Student: The target is the YhcG N-terminal domain-containing protein from Burkholderiaceae, or perhaps one domain of it. Target sequence: MTDNLPNGSWGEDYKRWLAELKQRVERARLRAATSVNRELVTLYWQIGREILDRQRRQGWGAGVIDQLATDLKAAFPDMRGFSPRNLKYMRALAQAWPDVEFVQQPAAQLPWFHLCTLLDKVKDQEQRSWYADKTLEHGWSRQVLTMQIETAANREPAAP
The binder is an 86-residue minibinder. Starting design: NEAEEELGEEVEAMLSVLRRLAEESGEDAREFLESARAEFEEVVAEMEELLAEADEDEREEIVEDYADFLSMFFQIIVARARRLNQ

Computed backbone of the complex, before any changes:
Amino acid sequence: MTDNLPNGSWGEDYKRWLAELKQRVERARLRAATSVNRELVTLYWQIGREILDRQRRQGWGAGVIDQLATDLKAAFPDMRGFSPRNLKYMRALAQAWPDVEFVQQPAAQLPWFHLCTLLDKVKDQEQRSWYADKTLEHGWSRQVLTMQIETAANREPAAP
Amino acid sequence: NEAEEELGEEVEAMLSVLRRLAEESGEDAREFLESARAEFEEVVAEMEELLAEADEDEREEIVEDYADFLSMFFQIIVARARRLNQ
Repeated sequence: MTDNLPNGSWGEDYKRWLAELKQRVERARLRAATSVNRELVTLYWQIGREILDRQRRQGWGAGVIDQLATDLKAAFPDMRGFSPRNLKYMRALAQAWPDVEFVQQPAAQLPWFHLCTLLDKVKDQEQRSWYADKTLEHGWSRQVLTMQIETAANREPAAP
Repeated sequence: NEAEEELGEEVEAMLSVLRRLAEESGEDAREFLESARAEFEEVVAEMEELLAEADEDEREEIVEDYADFLSMFFQIIVARARRLNQ
């Protein structure tokens, strides 16, 4: 990304946004007092929120994820978590749980890949919240969560 | 496969760094590192369970996803441990 970008590309608004996002990532790396998983999940939600808000409010196109993946990898070469695939999961997380108080919700306590499983396999948000609650209540592993989702689908056979 | 073997080597290298860091750390950082390493190992165990049942396409996705997550997890552990030692 250069300082001389044309209109309609990744200009000064993007550069300022990227700088602020970099600071948020740095703070998450240094924050004490929470479990490592919860800190990562919170950071991922915040990144997803920023992507979603910019795409909705400022018309940033689908290419923002690919560009962000490239720029974050350049800024943090020792960190691998900024692939386009992972950034899409972060956006999906923020779309599914849009409340700014995300850290106070049961979903924020789940391991990251439990959340990815819910995002992939359950489309109804009310059901996602139900599975999040049950996972915490019963201590379900990722494999058990998957089985519970798939078993529920089998109890309600699809009509042709 | 090559990506799965590479991740295994990276995981061992990361765990080795965490052990050395704990040996060089004061009590607060060492306590944190013990807890964080246990969390890290739980994620590795989860990945291994999934790989045991996965087909080839599923294995590639699992390895990519867990490599990304474990790398981020490791970086946060190291950064916090270094702060606790200051």
What does the site look like?

Tutor: It is mostly helical. A nonpolar patch, with the target's Val36, Leu40, Tyr44, Trp112 and Phe113, is ringed by arginines: Arg29, Arg31, Arg80, Arg85 and Arg142. Two loops, residues 31 to 35 and 78 to 83, complete it. The binder's helix 3 lays Phe69, Met72, Phe73 and Ile76 on the nonpolar patch, while helix 2 brings Glu39, Glu46 and Leu50. Both the structures and the binding changes we discuss are a computational model's predictions, not observations.

Student: Start with Glu39His on helix 2 and Arg80Gln near the end of helix 3. What do they do to the interaction with the target?

Tutor: They are predicted to loosen it, by a large margin. The binder's Glu39 had a side-chain H-bond to the backbone of the target's Val36; His39 only rests against Ala33 and Thr34. The binder's Arg80 had bonded to the backbone of Thr34 and formed a salt bridge with the target's Glu39, and Gln80 finds no lasting contact. The binder's Arg83 picks up that salt bridge, but Tyr66 loses its H-bond to Arg142. Losing charge at both positions probably hurts, though the pair can't be separated. The working design stays as it was.

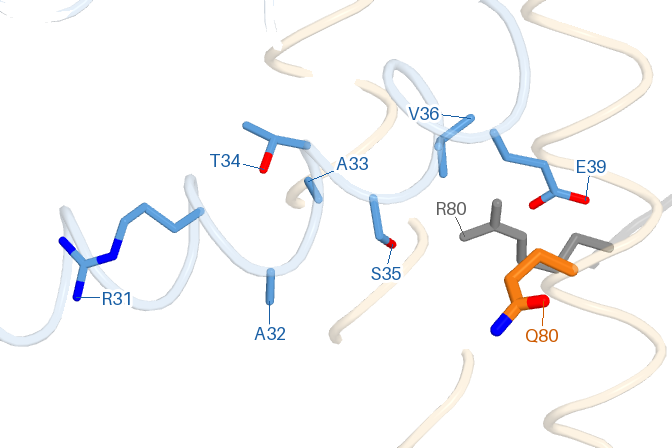
Close-up of Arg80Gln, with the old side chain in gray, the new one in orange and the target's Arg31, Ala32, Ala33, Thr34, Ser35, Val36 and Glu39 in blue. Here and below, any dashes link polar atoms that lie close in one sampled model; only those that persist from model to model count as bonds in the text.

Student: Now Ser71Trp and Arg80Tyr, both on helix 3. Are they tolerated without loss of affinity?

Tutor: No, predicted affinity is lost. Trp71 still lies against the target's Arg80 and adds an H-bond to the backbone of Asp78. Tyr80, however, only grazes Leu30 and Arg31, and the old arginine's bonds to Thr34 and the target's Glu39 are gone. Elsewhere Glu39 now touches Ser35 and Glu46 bonds to His114. Those gains apparently don't compensate, but the contacts don't say which substitution costs more. The working design is unchanged.

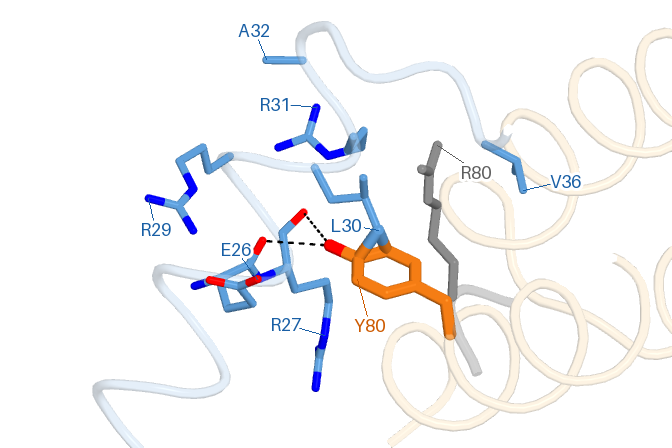
Close-up of Arg80Tyr with the target's Glu26, Arg27, Arg29, Leu30, Arg31, Ala32 and Val36.

Student: How would Glu46Asp on helix 2, together with Arg80Gln, change the interaction with the target?

Tutor: The model expects it to weaken. Asp46 looks fine by itself: it keeps Glu46's packing on Arg142 and adds a salt bridge there. Gln80 again makes no stable contact, giving up the arginine's salt bridge and H-bond, and Tyr66 again loses its bond to Arg142. The likelier culprit is the uncharged Gln80, an inference this pairing can't prove. We keep the same working design.

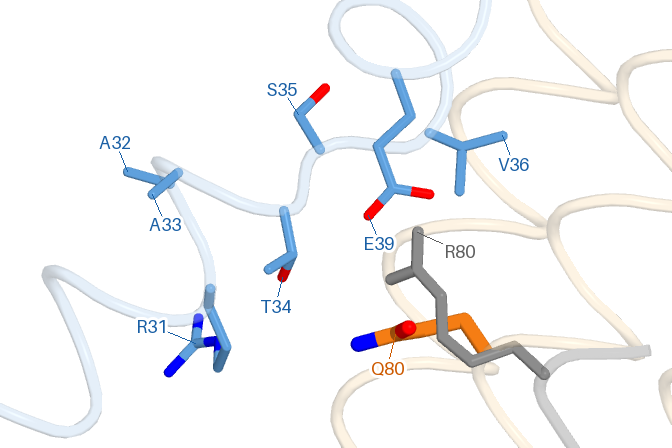
Close-up of Arg80Gln with the target's Arg31, Ala32, Ala33, Thr34, Ser35, Val36 and Glu39.

Student: Next, Glu39Ser and Leu50Tyr, both on helix 2. What do they do to the interaction?

Tutor: They loosen it, according to the prediction. Tyr50 packs on Arg142 just as Leu50 did. Ser39 merely brushes Ala33, so the H-bond to the backbone of Val36 disappears. Serine is probably too short to replace glutamate's reach. Tyr66's bond to Arg142 is lost too, while Asp65 gains packing on Arg85. Neither change is carried forward.

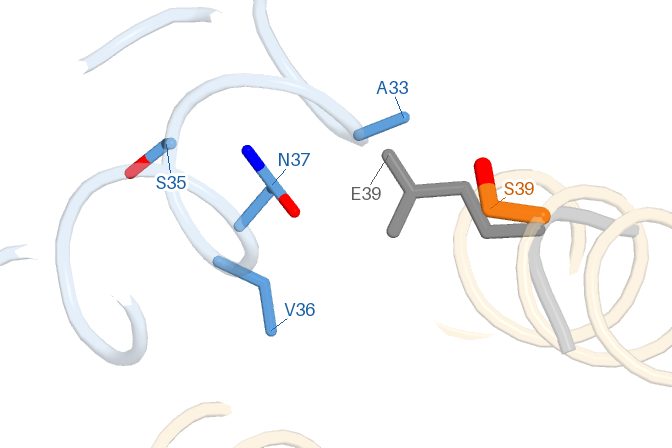
Close-up of Glu39Ser with the target's Ala33, Ser35, Val36 and Asn37.

Student: Try three at once: Glu46Asn on helix 2, with Gln75Ser and Ile76Leu on helix 3. Is that tolerated without loss of affinity?

Tutor: No, the prediction is a loss. Asn46 drops the contact with Arg142, perhaps because it has no charge to offer an arginine. Leu76 still covers Leu40 but trades Val36 for the target's Glu39, a poorer partner for a nonpolar side chain. Position 75 only skims Met79 before and after. A new salt bridge from Asp28 to the target's Arg27 doesn't rescue the variant, and Tyr66 loses its bond to Arg142. The three effects remain tangled, and the working design stands.

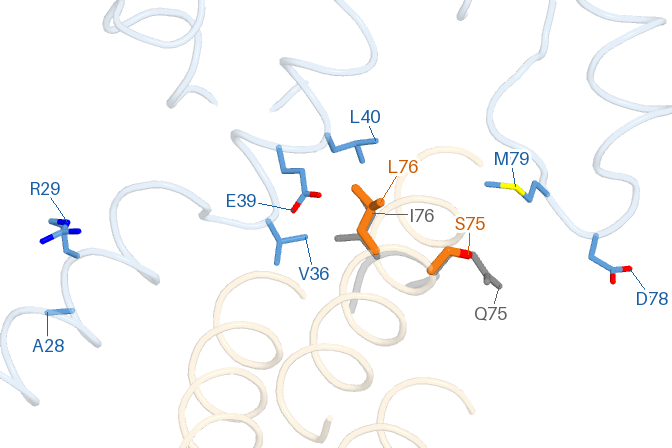
Close-up of Ile76Leu and Gln75Ser with the target's Ala28, Arg29, Val36, Glu39, Leu40, Asp78 and Met79.

Student: How would Glu61Gln, Asp68Gln and Gln75Ser, all on helix 3, change the interaction with the target?

Tutor: They are predicted to strengthen it. Gln61 still packs on Arg85 but gives up the salt bridge. Gln68 keeps the H-bond to Ser83 and moves its packing from Gly81 to the target's Arg80, which its extra length may allow. Ser75 skims Met79 as glutamine did, and Glu39 now also touches Ser35. The contacts only partly explain the gain, and no single change can claim it. All three enter the working design.

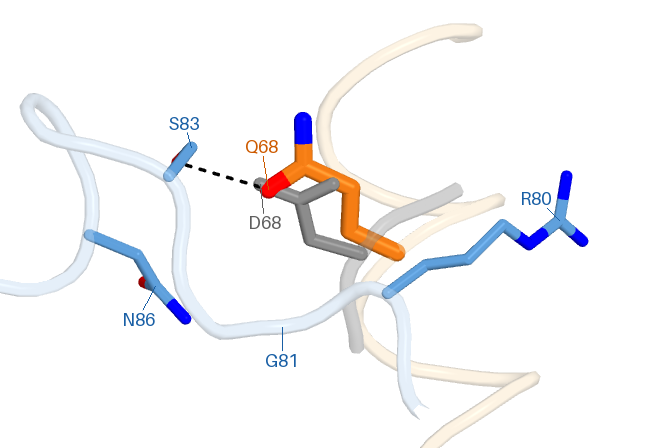
Close-up of Asp68Gln with the target's Arg80, Gly81, Ser83 and Asn86.

Student: On that new background, what do Leu50His on helix 2 and Arg80Tyr on helix 3 do to the interaction?

Tutor: The model has them tightening it. Leu50 had packed on Arg142 and Gln143; His50 stays against Arg142 and adds an H-bond, something leucine's side chain cannot make. Tyr80 forgoes the arginine's polar contacts but now packs firmly on Arg31 and Ala32. Glu39 gains an H-bond to Ser35, Glu53 a salt bridge with Arg142, and Phe69 a contact with Tyr44, while Tyr66 loses its bond to Arg142. Since Tyr80 also appeared in a weaker variant beside Trp71, its value seems to depend on its surroundings. Both substitutions are kept.

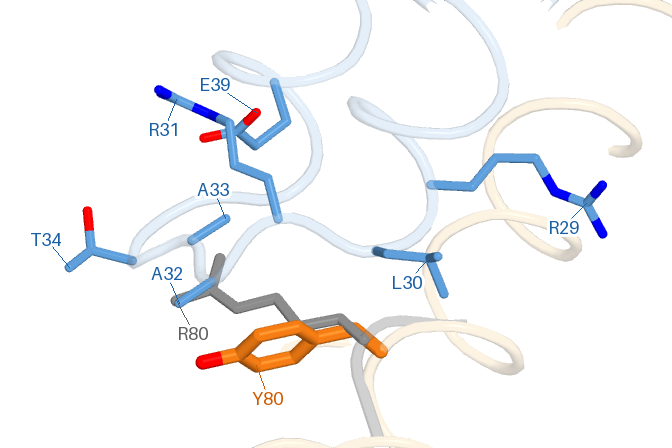
Close-up of Arg80Tyr with the target's Arg29, Leu30, Arg31, Ala32, Ala33, Thr34 and Glu39.

Student: Consider Glu10Tyr on helix 1, with Gln61Trp and Phe73Asn on helix 3. Are they tolerated without loss of affinity?

Tutor: No, a large loss is predicted, and the binder settles in a different pose. Tyr10 loses Glu10's salt bridge with the target's Arg80. Trp61 leaves Arg85 for Ala69, Lys73, Phe82, Ser83 and Pro84. Asn73 abandons Val36, Asn37 and Leu40 and just grazes Pro111. A polar asparagine is plausibly a poor fit for that nonpolar patch, but with the whole binder shifted, no one substitution can be blamed. The working design keeps Glu10, Gln61 and Phe73.

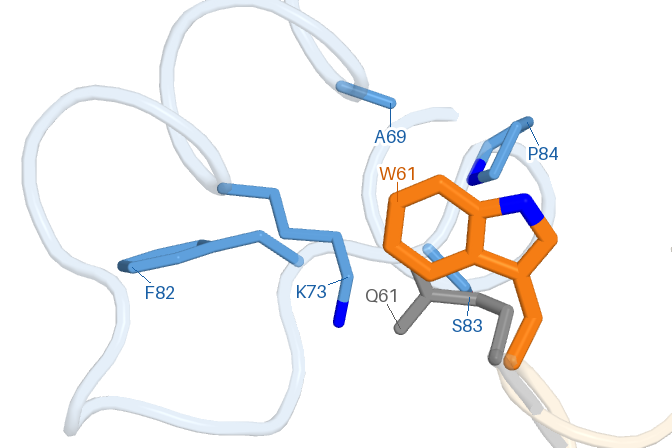
Close-up of Gln61Trp, the old binder laid onto the new pose, with the target's Ala69, Lys73, Phe82, Ser83 and Pro84.

Student: How would Glu46Asp on helix 2 and Ser71Thr on helix 3 change the interaction with the target?

Tutor: The prediction is that they would weaken it greatly. Asp46 again keeps its packing on Arg142 and adds a salt bridge. Thr71 is where contacts vanish: Ser71 had H-bonds to the backbone of Asp78 and Arg80 and packed on Arg80, whereas threonine only brushes both. Its extra methyl may crowd a tight spot. Glu39 also loses its bond to the backbone of Asn37. Even so, these contacts hardly account for so large a drop. Nothing is carried forward.

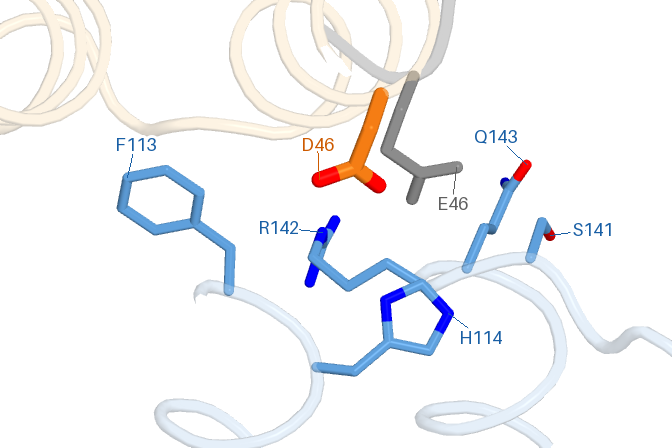
Close-up of Glu46Asp with the target's Phe113, His114, Ser141, Arg142 and Gln143.

Student: What do Glu53Arg on helix 2 and Ile77Leu on helix 3 do to the interaction?

Tutor: Nothing notable; the interaction is predicted to hold. Glu53 had a salt bridge with Arg142, and Arg53 packs on Gln143 instead. Ile77 had rested on Val36, while Leu77 makes no steady contact. Glu39 also loses its bond to the backbone of Asn37. Both sites may lie where the interface is forgiving, though offsetting effects are possible. With no gain, the working design retains Glu53 and Ile77.

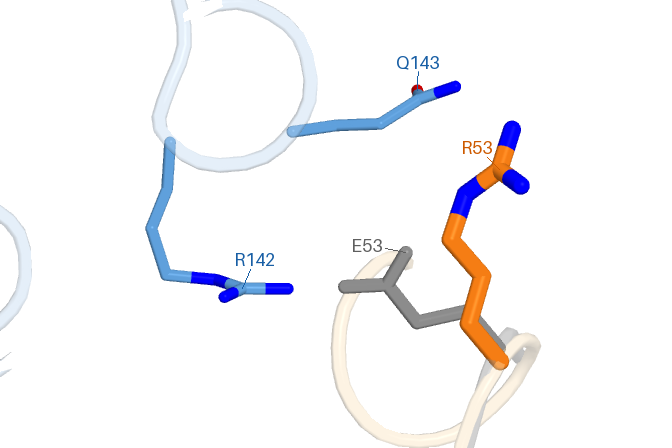
Close-up of Glu53Arg with the target's Arg142 and Gln143.

Student: Are Phe73Met and Arg83Lys, both on helix 3, tolerated without loss of affinity?

Tutor: Yes, and predicted affinity even improves. Phe73 had covered Val36, Asn37 and Leu40; Met73 keeps the two nonpolar ones and lets go of Asn37. Arg83 had packed on Leu30, and Lys83 instead has a side-chain H-bond to Leu30's backbone. Methionine's flexible, nonpolar chain plausibly suits this patch, but the gain belongs to the pair. The working design now carries Met73 and Lys83.

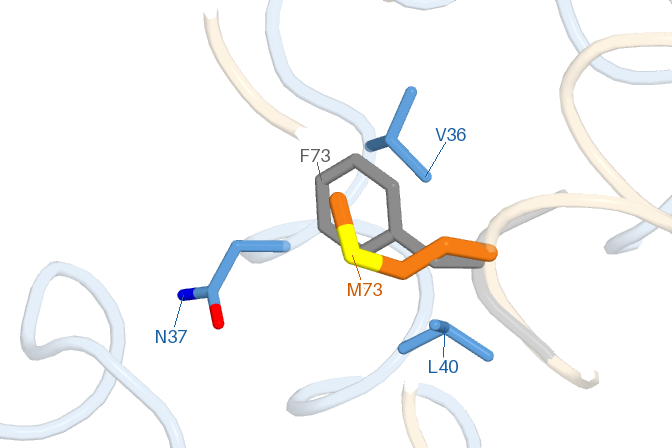
Close-up of Phe73Met with the target's Val36, Asn37 and Leu40.

Student: How would Met72Phe and Tyr80Glu, also on helix 3, change the interaction with the target?

Tutor: They are expected to weaken it by a wide margin. Oddly, Phe72 touches more of the target than Met72 did: it adds Val25, Arg29 and Leu43 and loses only Gly81. Glu80 keeps Ala32 but drops Leu30 and Arg31, and Ser75 loses an H-bond to Asp78. Replacing an aromatic ring with a small charged group probably costs packing, yet the contacts don't explain the size of the fall. Met72 and Tyr80 stay.

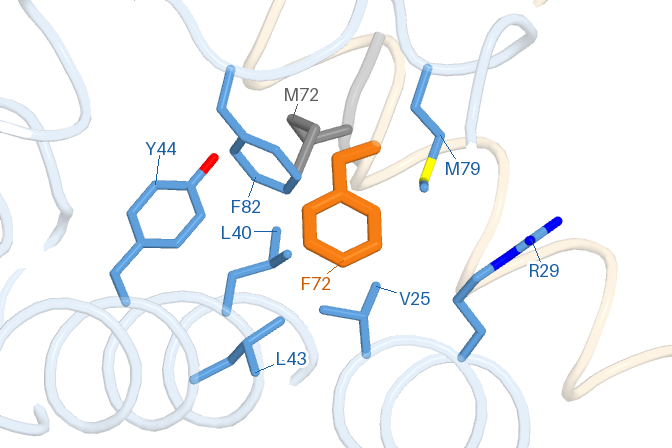
Close-up of Met72Phe with the target's Val25, Arg29, Leu40, Leu43, Tyr44, Met79 and Phe82.

Student: What do Glu39Lys on helix 2 and Ala79Gly on helix 3 do to the interaction?

Tutor: The model predicts that they loosen it severely. Glu39 had H-bonds to Ser35 and to the backbone of Val36 and Asn37, plus packing on Ser35 and Val36. Lys39 holds none of this, perhaps because its charge is the opposite one. Gly79 only skims Arg29, where Ala79 had packed, and Lys83 loses its bond to Leu30's backbone. Glu39 is the bigger visible loss, but the two changes came together. The working design is untouched.

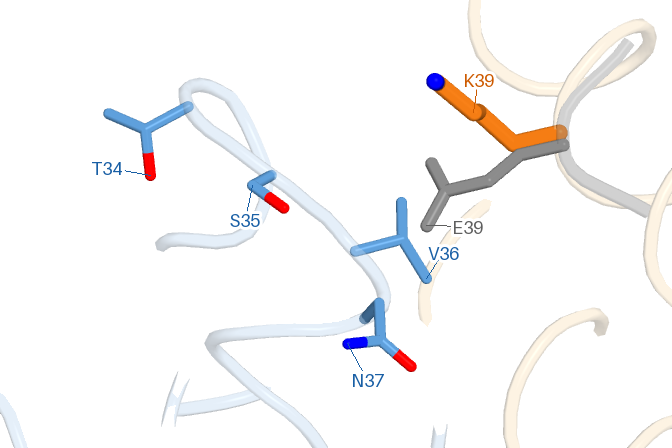
Close-up of Glu39Lys with the target's Thr34, Ser35, Val36 and Asn37.

Student: Are Glu49Lys on helix 2 and Tyr66His on helix 3 tolerated without loss of affinity?

Tutor: Yes, tolerated, with predicted affinity about unchanged. Glu49 hardly met Gln143, and Lys49 packs on it. His66 stays against Phe113 as Tyr66 did, probably because it is aromatic too. His50 loses its H-bond to Arg142, which may offset the gain at 49. The working design keeps Glu49 and Tyr66.

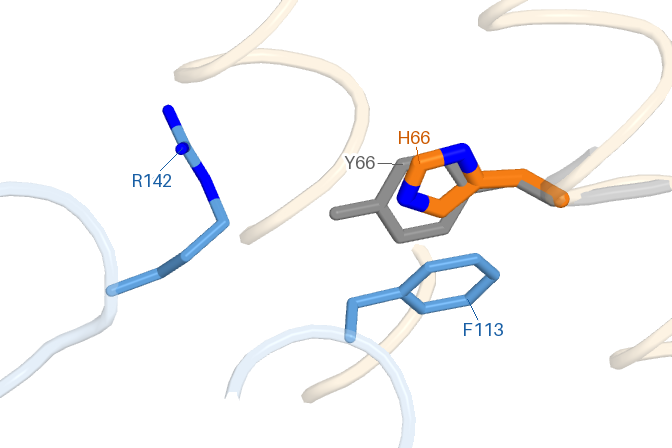
Close-up of Tyr66His with the target's Phe113 and Arg142.

Student: How would Asn1Ser, in the loop at the start of the chain, and Tyr80Pro change the interaction with the target?

Tutor: The prediction is that they would weaken it. Residue 1 has no lasting contact either way, so suspicion falls on position 80. Tyr80 had covered Leu30, Arg31 and Ala32, and Pro80 holds none of them. Proline also fits poorly within a helix, which may be why Ser75's bond to Asp78 and Lys83's to the backbone of Leu30 go too. Neither substitution is adopted.

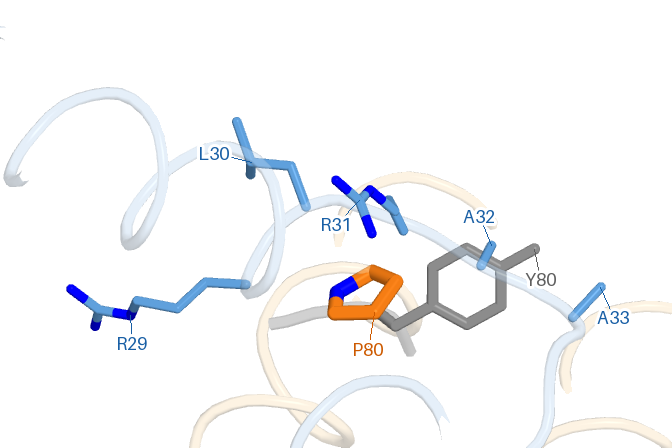
Close-up of Tyr80Pro with the target's Arg29, Leu30, Arg31, Ala32 and Ala33.

Student: What do Ala67Val and Phe69Leu, both on helix 3, do to the interaction?

Tutor: They loosen it, by the model's estimate. Position 67 just grazes the target's Arg80 in both forms. Leu69 still covers Leu40, Trp112 and Phe113 but loses Tyr44, plausibly because it is smaller and lacks the aromatic ring. Nearby, Met72 loses Leu40, Ile76 loses Arg29, and Glu39 loses its bond to Ser35. Phe69 and Ala67 remain.

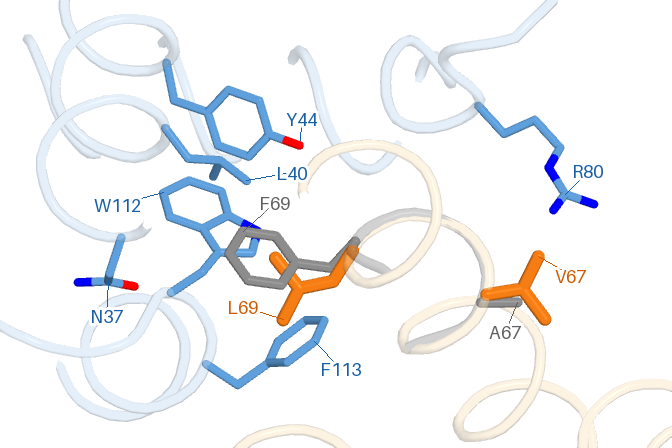
Close-up of Phe69Leu and Ala67Val with the target's Asn37, Leu40, Tyr44, Arg80, Trp112 and Phe113.

Student: And Glu46Ala and Glu53Leu on helix 2, with Tyr80Val on helix 3: are they tolerated without loss of affinity?

Tutor: No, the predicted loss is large. Ala46 no longer reaches Arg142, and Leu53 swaps its salt bridge with Arg142 for packing on Gln143. Val80 only brushes Arg29 and Ala32, where Tyr80 had packed on Leu30, Arg31 and Ala32. Lys83 loses its bond to Leu30's backbone as well. Removing two acids near an arginine and shrinking an aromatic side chain probably all contribute, in unknown shares. The working design doesn't change.

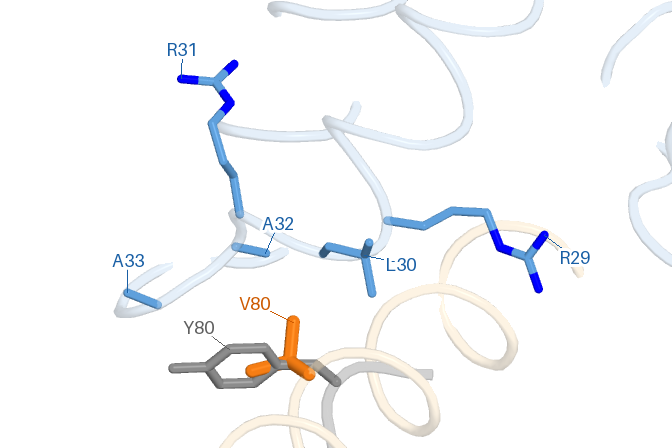
Close-up of Tyr80Val with the target's Arg29, Leu30, Arg31, Ala32 and Ala33.

Student: So which design is the overall best?

Tutor: The one formed when Phe73Met and Arg83Lys joined the earlier gains. It differs from the start by Leu50His, Glu61Gln, Asp68Gln, Phe73Met, Gln75Ser, Arg80Tyr and Arg83Lys, and is predicted to bind far better. Final design: NEAEEELGEEVEAMLSVLRRLAEESGEDAREFLESARAEFEEVVAEMEEHLAEADEDEREQIVEDYAQFLSMMFSIIVAYARKLNQ

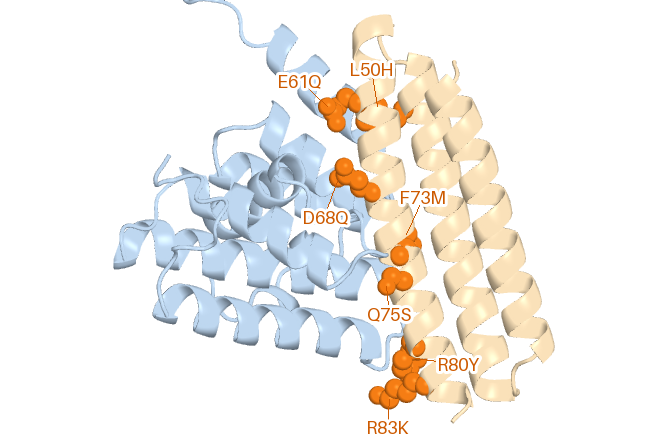
The whole final complex, target in pale blue and binder in pale orange, with the side chains that differ from the start as orange spheres.

Student: What does this target want from a binder, then?

Tutor: The predictions favor a nonpolar core on helix 3: Phe69, Met72, Met73 and Ile76 against the target's Val36, Leu40, Tyr44, Trp112 and Phe113. Changing Phe69 to leucine, Met72 to phenylalanine or Ile76 to leucine came only in weaker variants, and so did asparagine at 73. On helix 2 they favor keeping Glu39, which bonds around Ser35 to Asn37; histidine, serine and lysine there all came with losses, though never alone.

Near Arg142, His50 and Glu46 look useful. Aspartate, asparagine and alanine at 46 appeared only in weaker variants, despite aspartate's added salt bridge. Position 53 is less clear, since arginine there came at no predicted cost. At 80, a tyrosine lying on Leu30, Arg31 and Ala32 does best once His50 is present, while glutamate, proline and valine accompany losses. Small Ser71 beside the target's Arg80 seems better left alone, and position 66 accepts tyrosine or histidine against Phe113.

Finally, more contacts or more salt bridges did not reliably mean a better prediction. Most substitutions were tested in company, so these are leanings to check one at a time, and whether any of these designs really binds is still unknown.